Mutational analysis of a minibinder against futalosine hydrolase

The target was futalosine hydrolase from Flexistipes.

Target sequence: MEKSVVFVPTLKEAEKIFENVSFIKNNHGLYIAELKNIDVIITGIGKSNAAFSSCISLVNSSYYTVYLLGICGAYRNSGLKPGDIVSITKDYFADEGLMNSDGEYKLLSEMGFTINGGRNYSEFNCAEGLKKVIGNTVSFLSGTDKAAGLYQSKTKASVENMEGASLGMVCERLNISARQVRAVSNFCGDRKKQEWDIKKAFNVLRKFAEDYIL

Starting minibinder sequence: SRRRRRRIRRIARRLDRKLRRALRRARRAGDTTQADNAELILDILKDVTEDSVGLAVMYYNMM

Predicted starting complex, target first:
Amino acid sequence: MEKSVVFVPTLKEAEKIFENVSFIKNNHGLYIAELKNIDVIITGIGKSNAAFSSCISLVNSSYYTVYLLGICGAYRNSGLKPGDIVSITKDYFADEGLMNSDGEYKLLSEMGFTINGGRNYSEFNCAEGLKKVIGNTVSFLSGTDKAAGLYQSKTKASVENMEGASLGMVCERLNISARQVRAVSNFCGDRKKQEWDIKKAFNVLRKFAEDYIL
Amino acid sequence: SRRRRRRIRRIARRLDRKLRRALRRARRAGDTTQADNAELILDILKDVTEDSVGLAVMYYNMM
Repeated sequence: MEKSVVFVPTLKEAEKIFENVSFIKNNHGLYIAELKNIDVIITGIGKSNAAFSSCISLVNSSYYTVYLLGICGAYRNSGLKPGDIVSITKDYFADEGLMNSDGEYKLLSEMGFTINGGRNYSEFNCAEGLKKVIGNTVSFLSGTDKAAGLYQSKTKASVENMEGASLGMVCERLNISARQVRAVSNFCGDRKKQEWDIKKAFNVLRKFAEDYIL
Repeated sequence: SRRRRRRIRRIARRLDRKLRRALRRARRAGDTTQADNAELILDILKDVTEDSVGLAVMYYNMM
């Protein structure tokens, strides 16, 4: 039997996307909801949780394909705004490297380290009907224009998240097809300039799941 | 543990008060988007767990 799996970073986010579903803890201590055609699994926030949860869930599994659903921040020069929904097809490990005393940094790949098969990014398949974008995966969300600018100086990313590149690496290593769909909830950078719309972001994620996953 | 549960309840109560103040400010200003944000975070806090409180704190600090 071929099933898809949907990863979501937190239980409360998953509850906003998938209405009227019950989560239980599985044998690995992860929250899971088992539906007819999909399982929904909670990864936990960030690169470490996403790697652990996806790896333990996918190794020796028969899942046909993977979705990662969540919200993201958009960089101000991206042309995106809160309520937009995008397919991240390339997601960078954007904050792993060496930071010097003036806050500049080099990525590990710029110093000759291989993170993901000679690359500092992971790739995802495109979700049909969505705009393709490049993403940055970070452990510290950019809360200043300077931080956002530093992350962007290394990539051509439009959006920022905390899990994508890590989960993508696991899926690539296990040779499993994966898609990452993110709804823009806010702009990256200075908080005083931010526009923030969580409700709109979850409404578009819920509609996507209803139309294309369920 | 009881100590951990008391701590997360205390954090949730403080955040609830901050969110209700933010909601009143947004409504007075006619800022329907910020009012919706505050209401969504308050809804997350209806179930007081470590995960719900953590997410609510994160979202509040991003507002």

All structures and outcomes described here were computed, and none has been tested by experiment.

1. Tyr59 to Trp, in helix 3 of the binder, probably improved binding over the starting design. The tyrosine had lain against target Ile71, Trp196, Ile198 and Phe202 and formed a hydrogen bond to Glu13. Tryptophan kept these hydrophobic neighbours and rested against Glu13 without the bond. Its larger ring presumably filled this mostly nonpolar site well enough to outweigh that loss. Elsewhere, binder Leu40 reached target Lys16, Leu55 eased away from target Glu13, and Asp47 was no longer close to the like charge of target Glu15. This variant became the reference, the design to which further mutations were added.

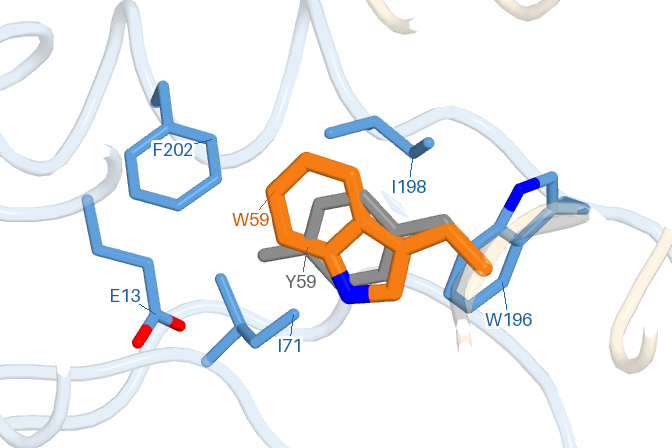
Tyr59 to Trp beside target Glu13, Ile71, Trp196, Ile198 and Phe202, with the old side chain in gray, the new one in orange and target residues in blue. Dashes in these pictures mark polar contacts in a single prediction; only those that persist from model to model count as bonds in the text.

2. Asp47 to Glu together with Ser52 to Gly made the binder no stronger or weaker in prediction. In the loop after helix 2, glutamate preserved the salt bridge to target Lys12, although it no longer lay snugly against that residue. In helix 3, glycine only grazed the same lysine, which serine had contacted. Retaining the charge pair may have been enough to make these losses tolerable. The reference was unchanged.

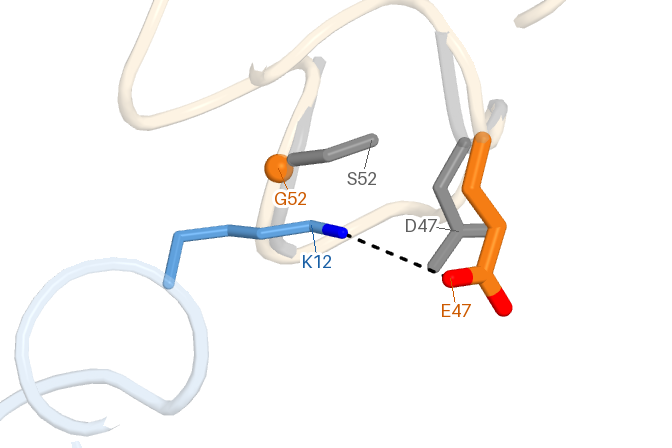
Asp47 to Glu and Ser52 to Gly beside target Lys12.

3. Relative to the reference, Ser52 to Ala with Leu55 to Ser was predicted to bind far worse. Alanine largely gave up the contact with target Lys12, while Ser55 gained one, in place of a leucine that had only brushed target Thr10, Lys12 and Glu13. Binder Asn37 lost its packing against target Ile198, although Leu40 reached target Phe202 and Trp59 reached Lys12. Binder Asp47 also drew near the like charge of target Glu15. Removing a hydrophobic side chain from helix 3 may have altered how the binder sat, but the two mutations could not be separated, and neither was kept.

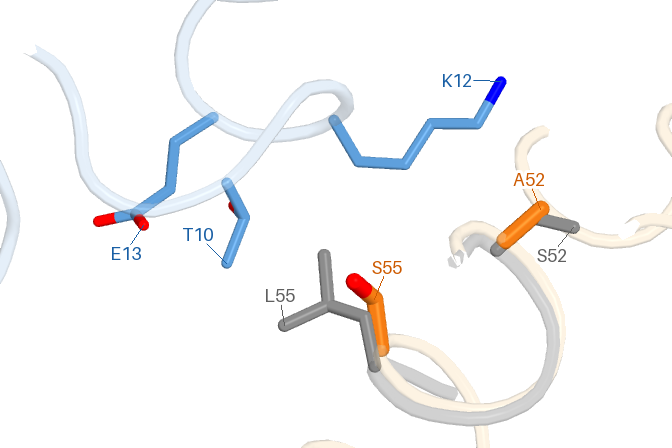
Leu55 to Ser and Ser52 to Ala beside target Thr10, Lys12 and Glu13.

4. Asp51 to Glu, set against the reference, gave roughly equivalent predicted binding. The aspartate, in helix 3, had no stable contact with the target. Glutamate, longer by one methylene group, reached target Thr10 and Leu11 and formed hydrogen bonds to the backbone of Leu11 and Lys12. These contacts brought no evident gain, perhaps because desolvating and ordering a flexible carboxylate cost as much as the bonds returned. The reference kept Asp51.

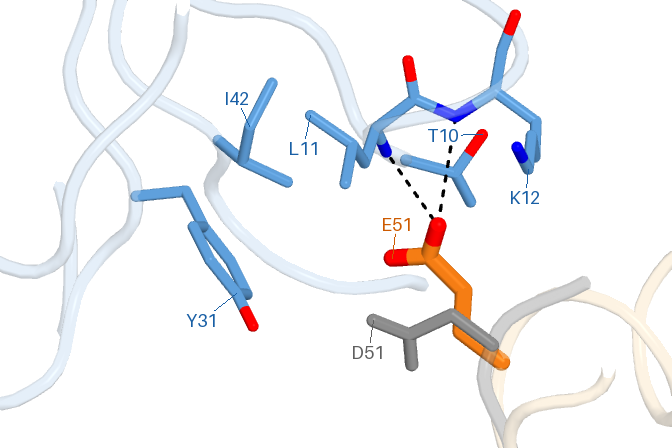
Asp51 to Glu beside target Thr10, Leu11, Lys12, Tyr31 and Ile42.

5. Compared with the reference, the Leu55 to Glu variant was probably a much weaker binder. Unlike the lightly touching leucine, glutamate lay against target Lys12 and formed a hydrogen bond to its backbone. The wider interface shifted, however: binder Asp43 exchanged its salt bridge with target Lys16 for one with Lys12, Asp47 lost its packing against Lys12, and Asn37 lost that against target Ile198. New hydrogen bonds from binder Asp51 to target Tyr31, and from the Met62 backbone to target Arg191, evidently did not compensate. Together with variant 3, this suggested that position 55 needed a nonpolar side chain, and leucine was retained.

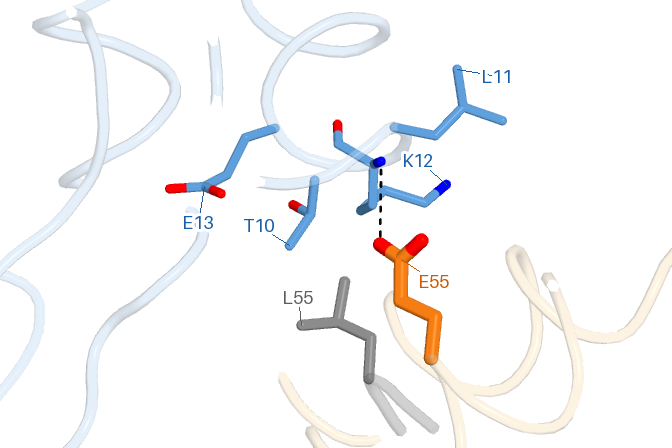
Leu55 to Glu beside target Thr10, Leu11, Lys12 and Glu13.

6. Carrying Ile44 to Leu, the binder was expected to bind worse than the reference. Both isomers contacted target Lys12 from helix 2, but with leucine present, binder Leu40 lost its contact with target Lys16 and Ser52 lost its contact with Lys12. Since size and hydrophobicity were essentially unchanged, the likely difference was shape, with the β-branched isoleucine fitting better against the aliphatic part of the lysine. The mutation was discarded.

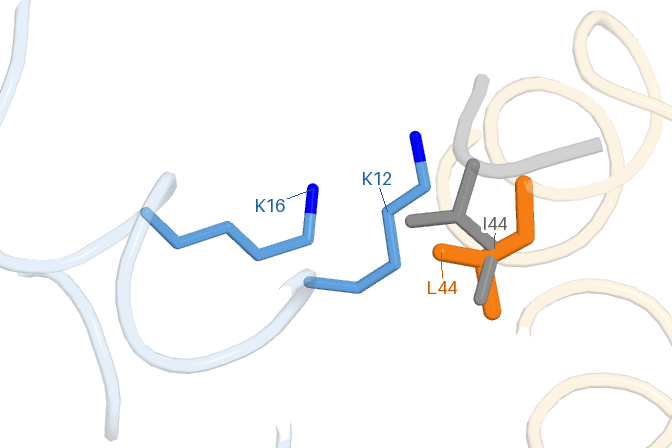
Ile44 to Leu beside target Lys12 and Lys16.

7. Asp47 to Asn probably caused a large loss of binding. Asparagine is nearly the same size as aspartate but is uncharged, and it kept neither the salt bridge nor any steady contact with target Lys12. Binder Leu55 now touched that lysine, while Asn37 lost its packing against target Ile198. As glutamate had been tolerated here in variant 2, the negative charge appeared to be what this position required. Asp47 remained in the reference.

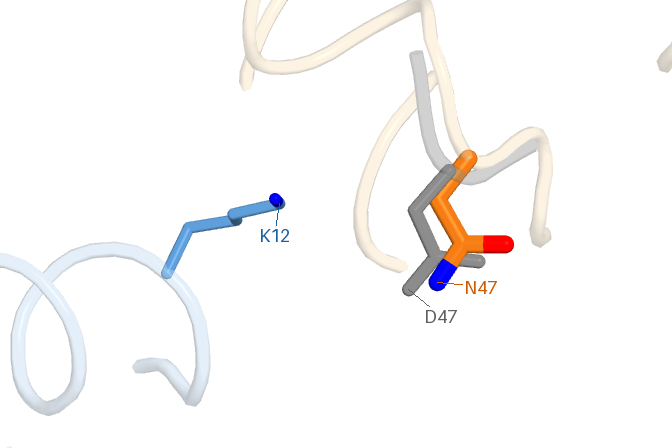
Asp47 to Asn beside target Lys12.

8. Ile41 to Arg made the binder far worse in predicted affinity. The isoleucine, in helix 2, had rested against target Ile198. The variant could not be placed on the target with any confidence, so no new contacts could be assigned. A long, charged side chain would plausibly be hard to accommodate against this hydrophobic residue, and the mutation was not kept.

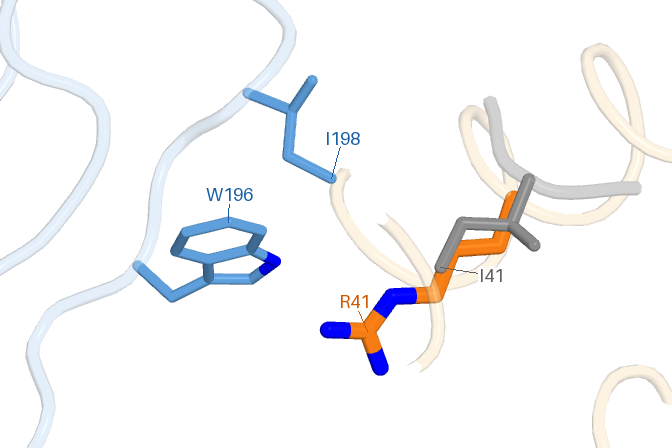
Ile41 to Arg, with the variant superimposed on the pose of the reference, beside target Trp196 and Ile198.

9. Versus the reference, Thr33 to Ser with Asp47 to Glu was predicted to bind worse. In helix 2, threonine had contacted target Asp197, whereas serine formed a hydrogen bond to the backbone of target Trp196. Glu47 kept both the packing and the salt bridge with target Lys12, but came close to the like charge of Glu15. Contacts were also lost between binder Asn37 and target Ile198, and between binder Leu40 and target Lys16. The missing threonine methyl group, charge repulsion or both might have been responsible. Neither mutation was carried forward.

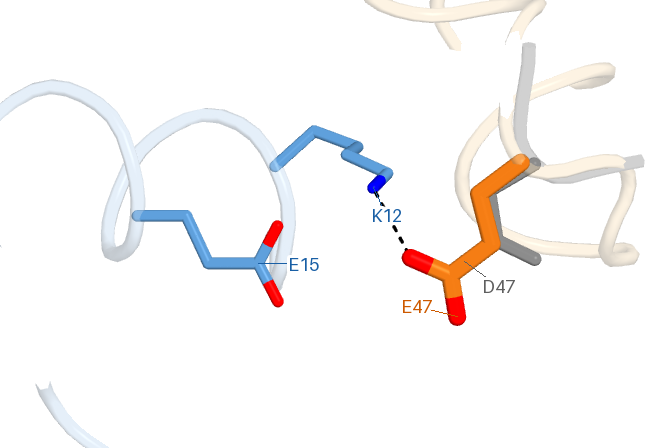
Asp47 to Glu beside target Lys12 and Glu15.

10. Met58 to Ile, against the reference, gave much weaker computed binding. The methionine, in helix 3, had only skimmed target Ile45 and Met162, and isoleucine skimmed Ile45 alone, too small a change to explain the result. Binder Met62, however, lost target Leu141 and gained Asn186, while Asn37 and Leu40 lost their respective contacts with target Ile198 and Lys16. A rigid, β-branched residue may have disturbed the seating of the helix where a flexible one could adapt. Met58 was retained.

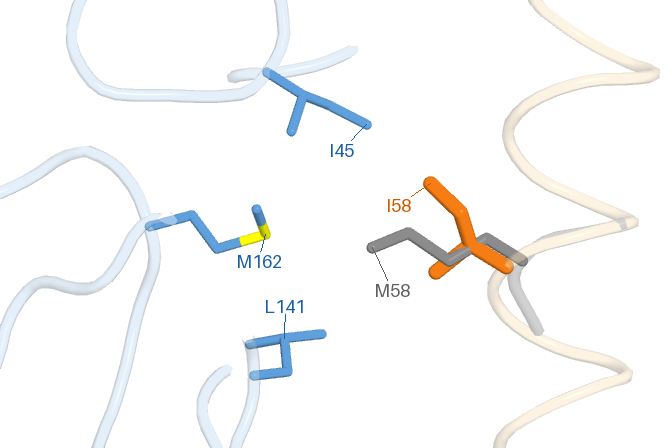
Met58 to Ile beside target Ile45, Leu141 and Met162.

11. Compared with the reference, the Leu40 to Ile variant was probably the stronger binder. From helix 2, isoleucine contacted the same target residues as leucine had: Lys16, Ile198 and Lys199. Binder Ile44 now also reached Lys16, while Asp43 lost its salt bridge to it. The altered branching may have allowed closer nonpolar packing around this lysine, worth more than an exposed ion pair. This variant, with Trp59 and Ile40, became the reference.

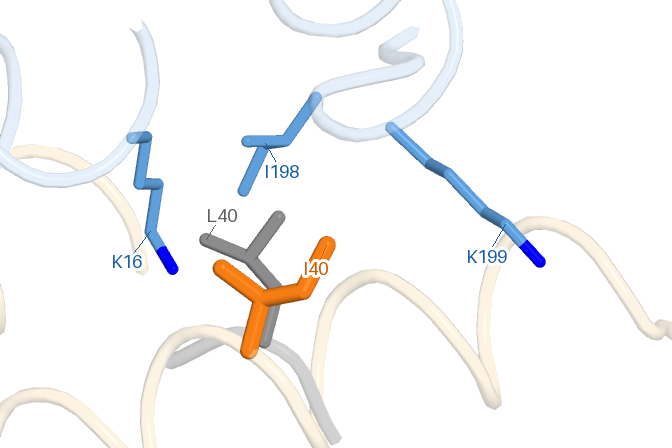
Leu40 to Ile beside target Lys16, Ile198 and Lys199.

12. Carrying Asp51 to Glu, the binder was predicted to bind worse than the new reference. Aspartate had made only glancing contact with target Thr10, Leu11 and Lys12. Glutamate again lay against Thr10 and Leu11 and bonded to the backbone of Leu11 and Lys12. The salt bridge from binder Asp43 to target Lys16 returned, but Ile40 and Ile44 both lost contact with that lysine, and Leu55 lost target Thr10. In this background the polar contacts seemed to come at the expense of hydrophobic packing, and the variant was set aside.

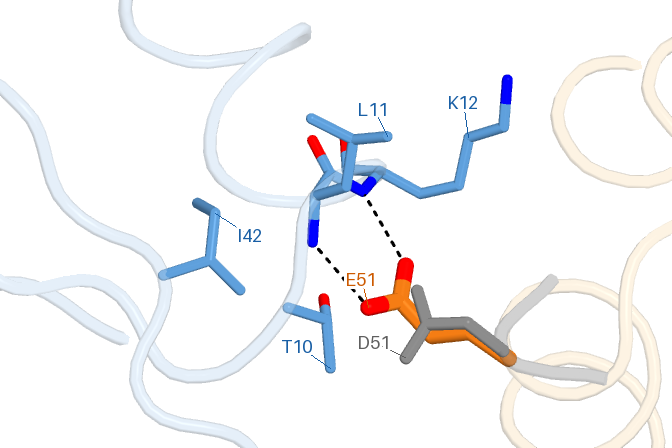
Asp51 to Glu beside target Thr10, Leu11, Lys12 and Ile42.

13. Thr33 to Val with Met63 to Leu probably made little difference to binding. Valine, similar in shape to threonine, kept the contact with target Asp197, suggesting that the hydroxyl group was dispensable. At the binder's C-terminus, leucine lay against target Trp196 as methionine had. Binder Met62 gained a backbone hydrogen bond to Trp196, without apparent benefit. The reference stayed as it was.

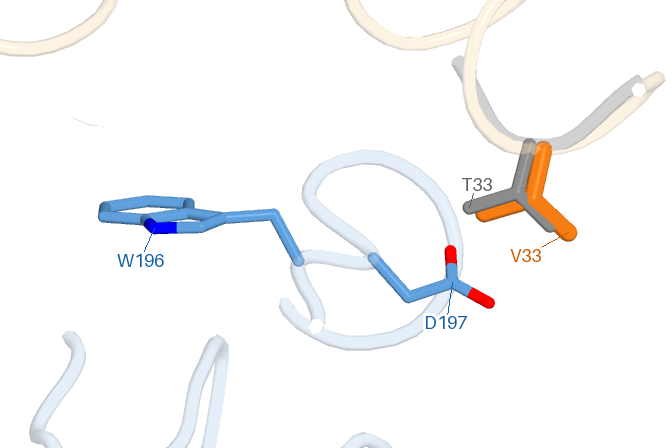
Thr33 to Val beside target Trp196 and Asp197.

14. Ala38 to Val together with Asp51 to Glu made the binder better in predicted affinity. Position 38, in helix 2, had no stable target contact as either residue. Glu51 contacted target Thr10 and bonded to the backbone of Leu11, while binder Met62 gained a contact with target Arg191 and a backbone hydrogen bond to Trp196. The packing around target Lys16 survived this time. As this variant differed from variant 12 only by Val38, the valine appeared to help indirectly, perhaps through the binder's internal packing, although it was never examined without Glu51. Both mutations entered the reference.

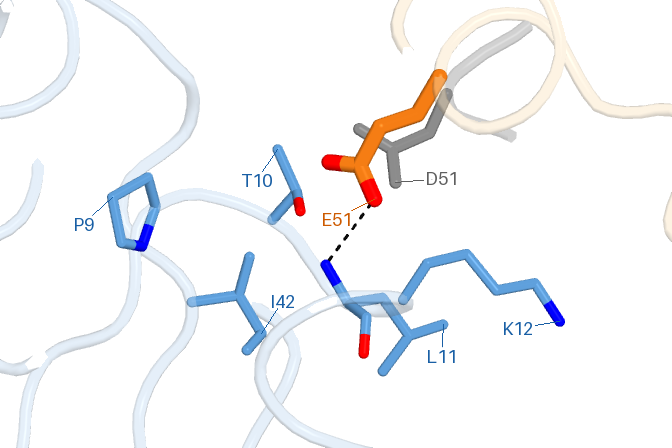
Asp51 to Glu beside target Pro9, Thr10, Leu11, Lys12 and Ile42.

15. Versus the reference, Asp16 to Arg with Lys46 to Ala was expected to bind about equally well. These binder positions, in helices 1 and 2 respectively, made no lasting contact with the target before or after mutation, which probably explained why their charges mattered so little. The only new contact was between binder Glu51 and target Leu11. Neither mutation was adopted.

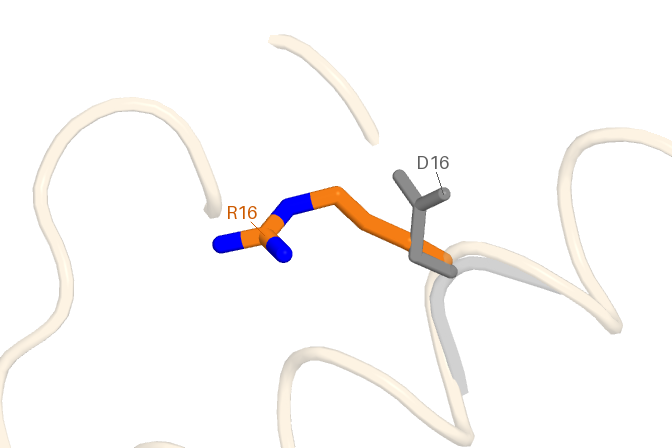
Asp16 to Arg, with no target residue close enough to be drawn.

The best design overall was variant 14, which carried Ala38 to Val, Leu40 to Ile, Asp51 to Glu and Tyr59 to Trp. It was predicted to bind far better than the starting design, and its interface was modelled with confidence.

Final sequence: SRRRRRRIRRIARRLDRKLRRALRRARRAGDTTQADNVEIILDILKDVTEESVGLAVMWYNMM

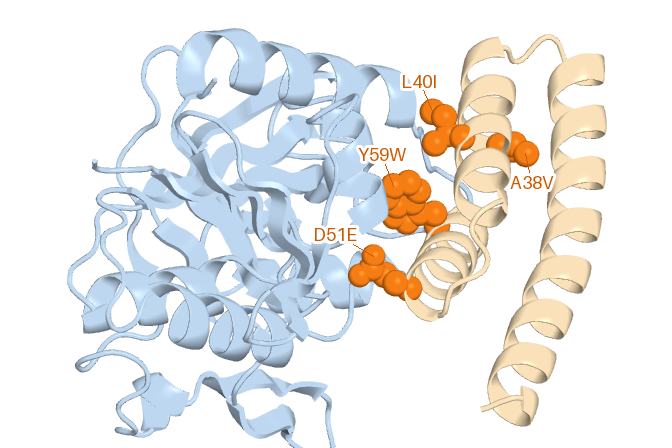
The final complex, with the target in pale blue, the binder in pale orange and the side chains that differ from the starting design as orange spheres.

The predictions favored a binder that engaged two regions of this target. At the hydrophobic site formed by target Ile71, Trp196, Ile198 and Phe202, they favored a large aromatic residue at binder position 59, with tryptophan ahead of tyrosine. Binder Ile41, Met62 and a nonpolar residue at position 63 added packing there, and Asn37 bonded to the backbone of target Trp196 and Ile198. Around target Lys12 and Lys16, they favored isoleucine over leucine at binder positions 40 and 44, and an acidic residue at position 47 to pair with Lys12. Leu55 and Met58 were best retained despite their light contacts, and Glu51 was favored only alongside Val38.

The changes to avoid, on these predictions, were arginine at position 41, loss of the charge at 47, a polar residue at 55 and isoleucine at 58. Added hydrogen bonds did not reliably improve predicted binding, particularly when nonpolar packing was lost in exchange.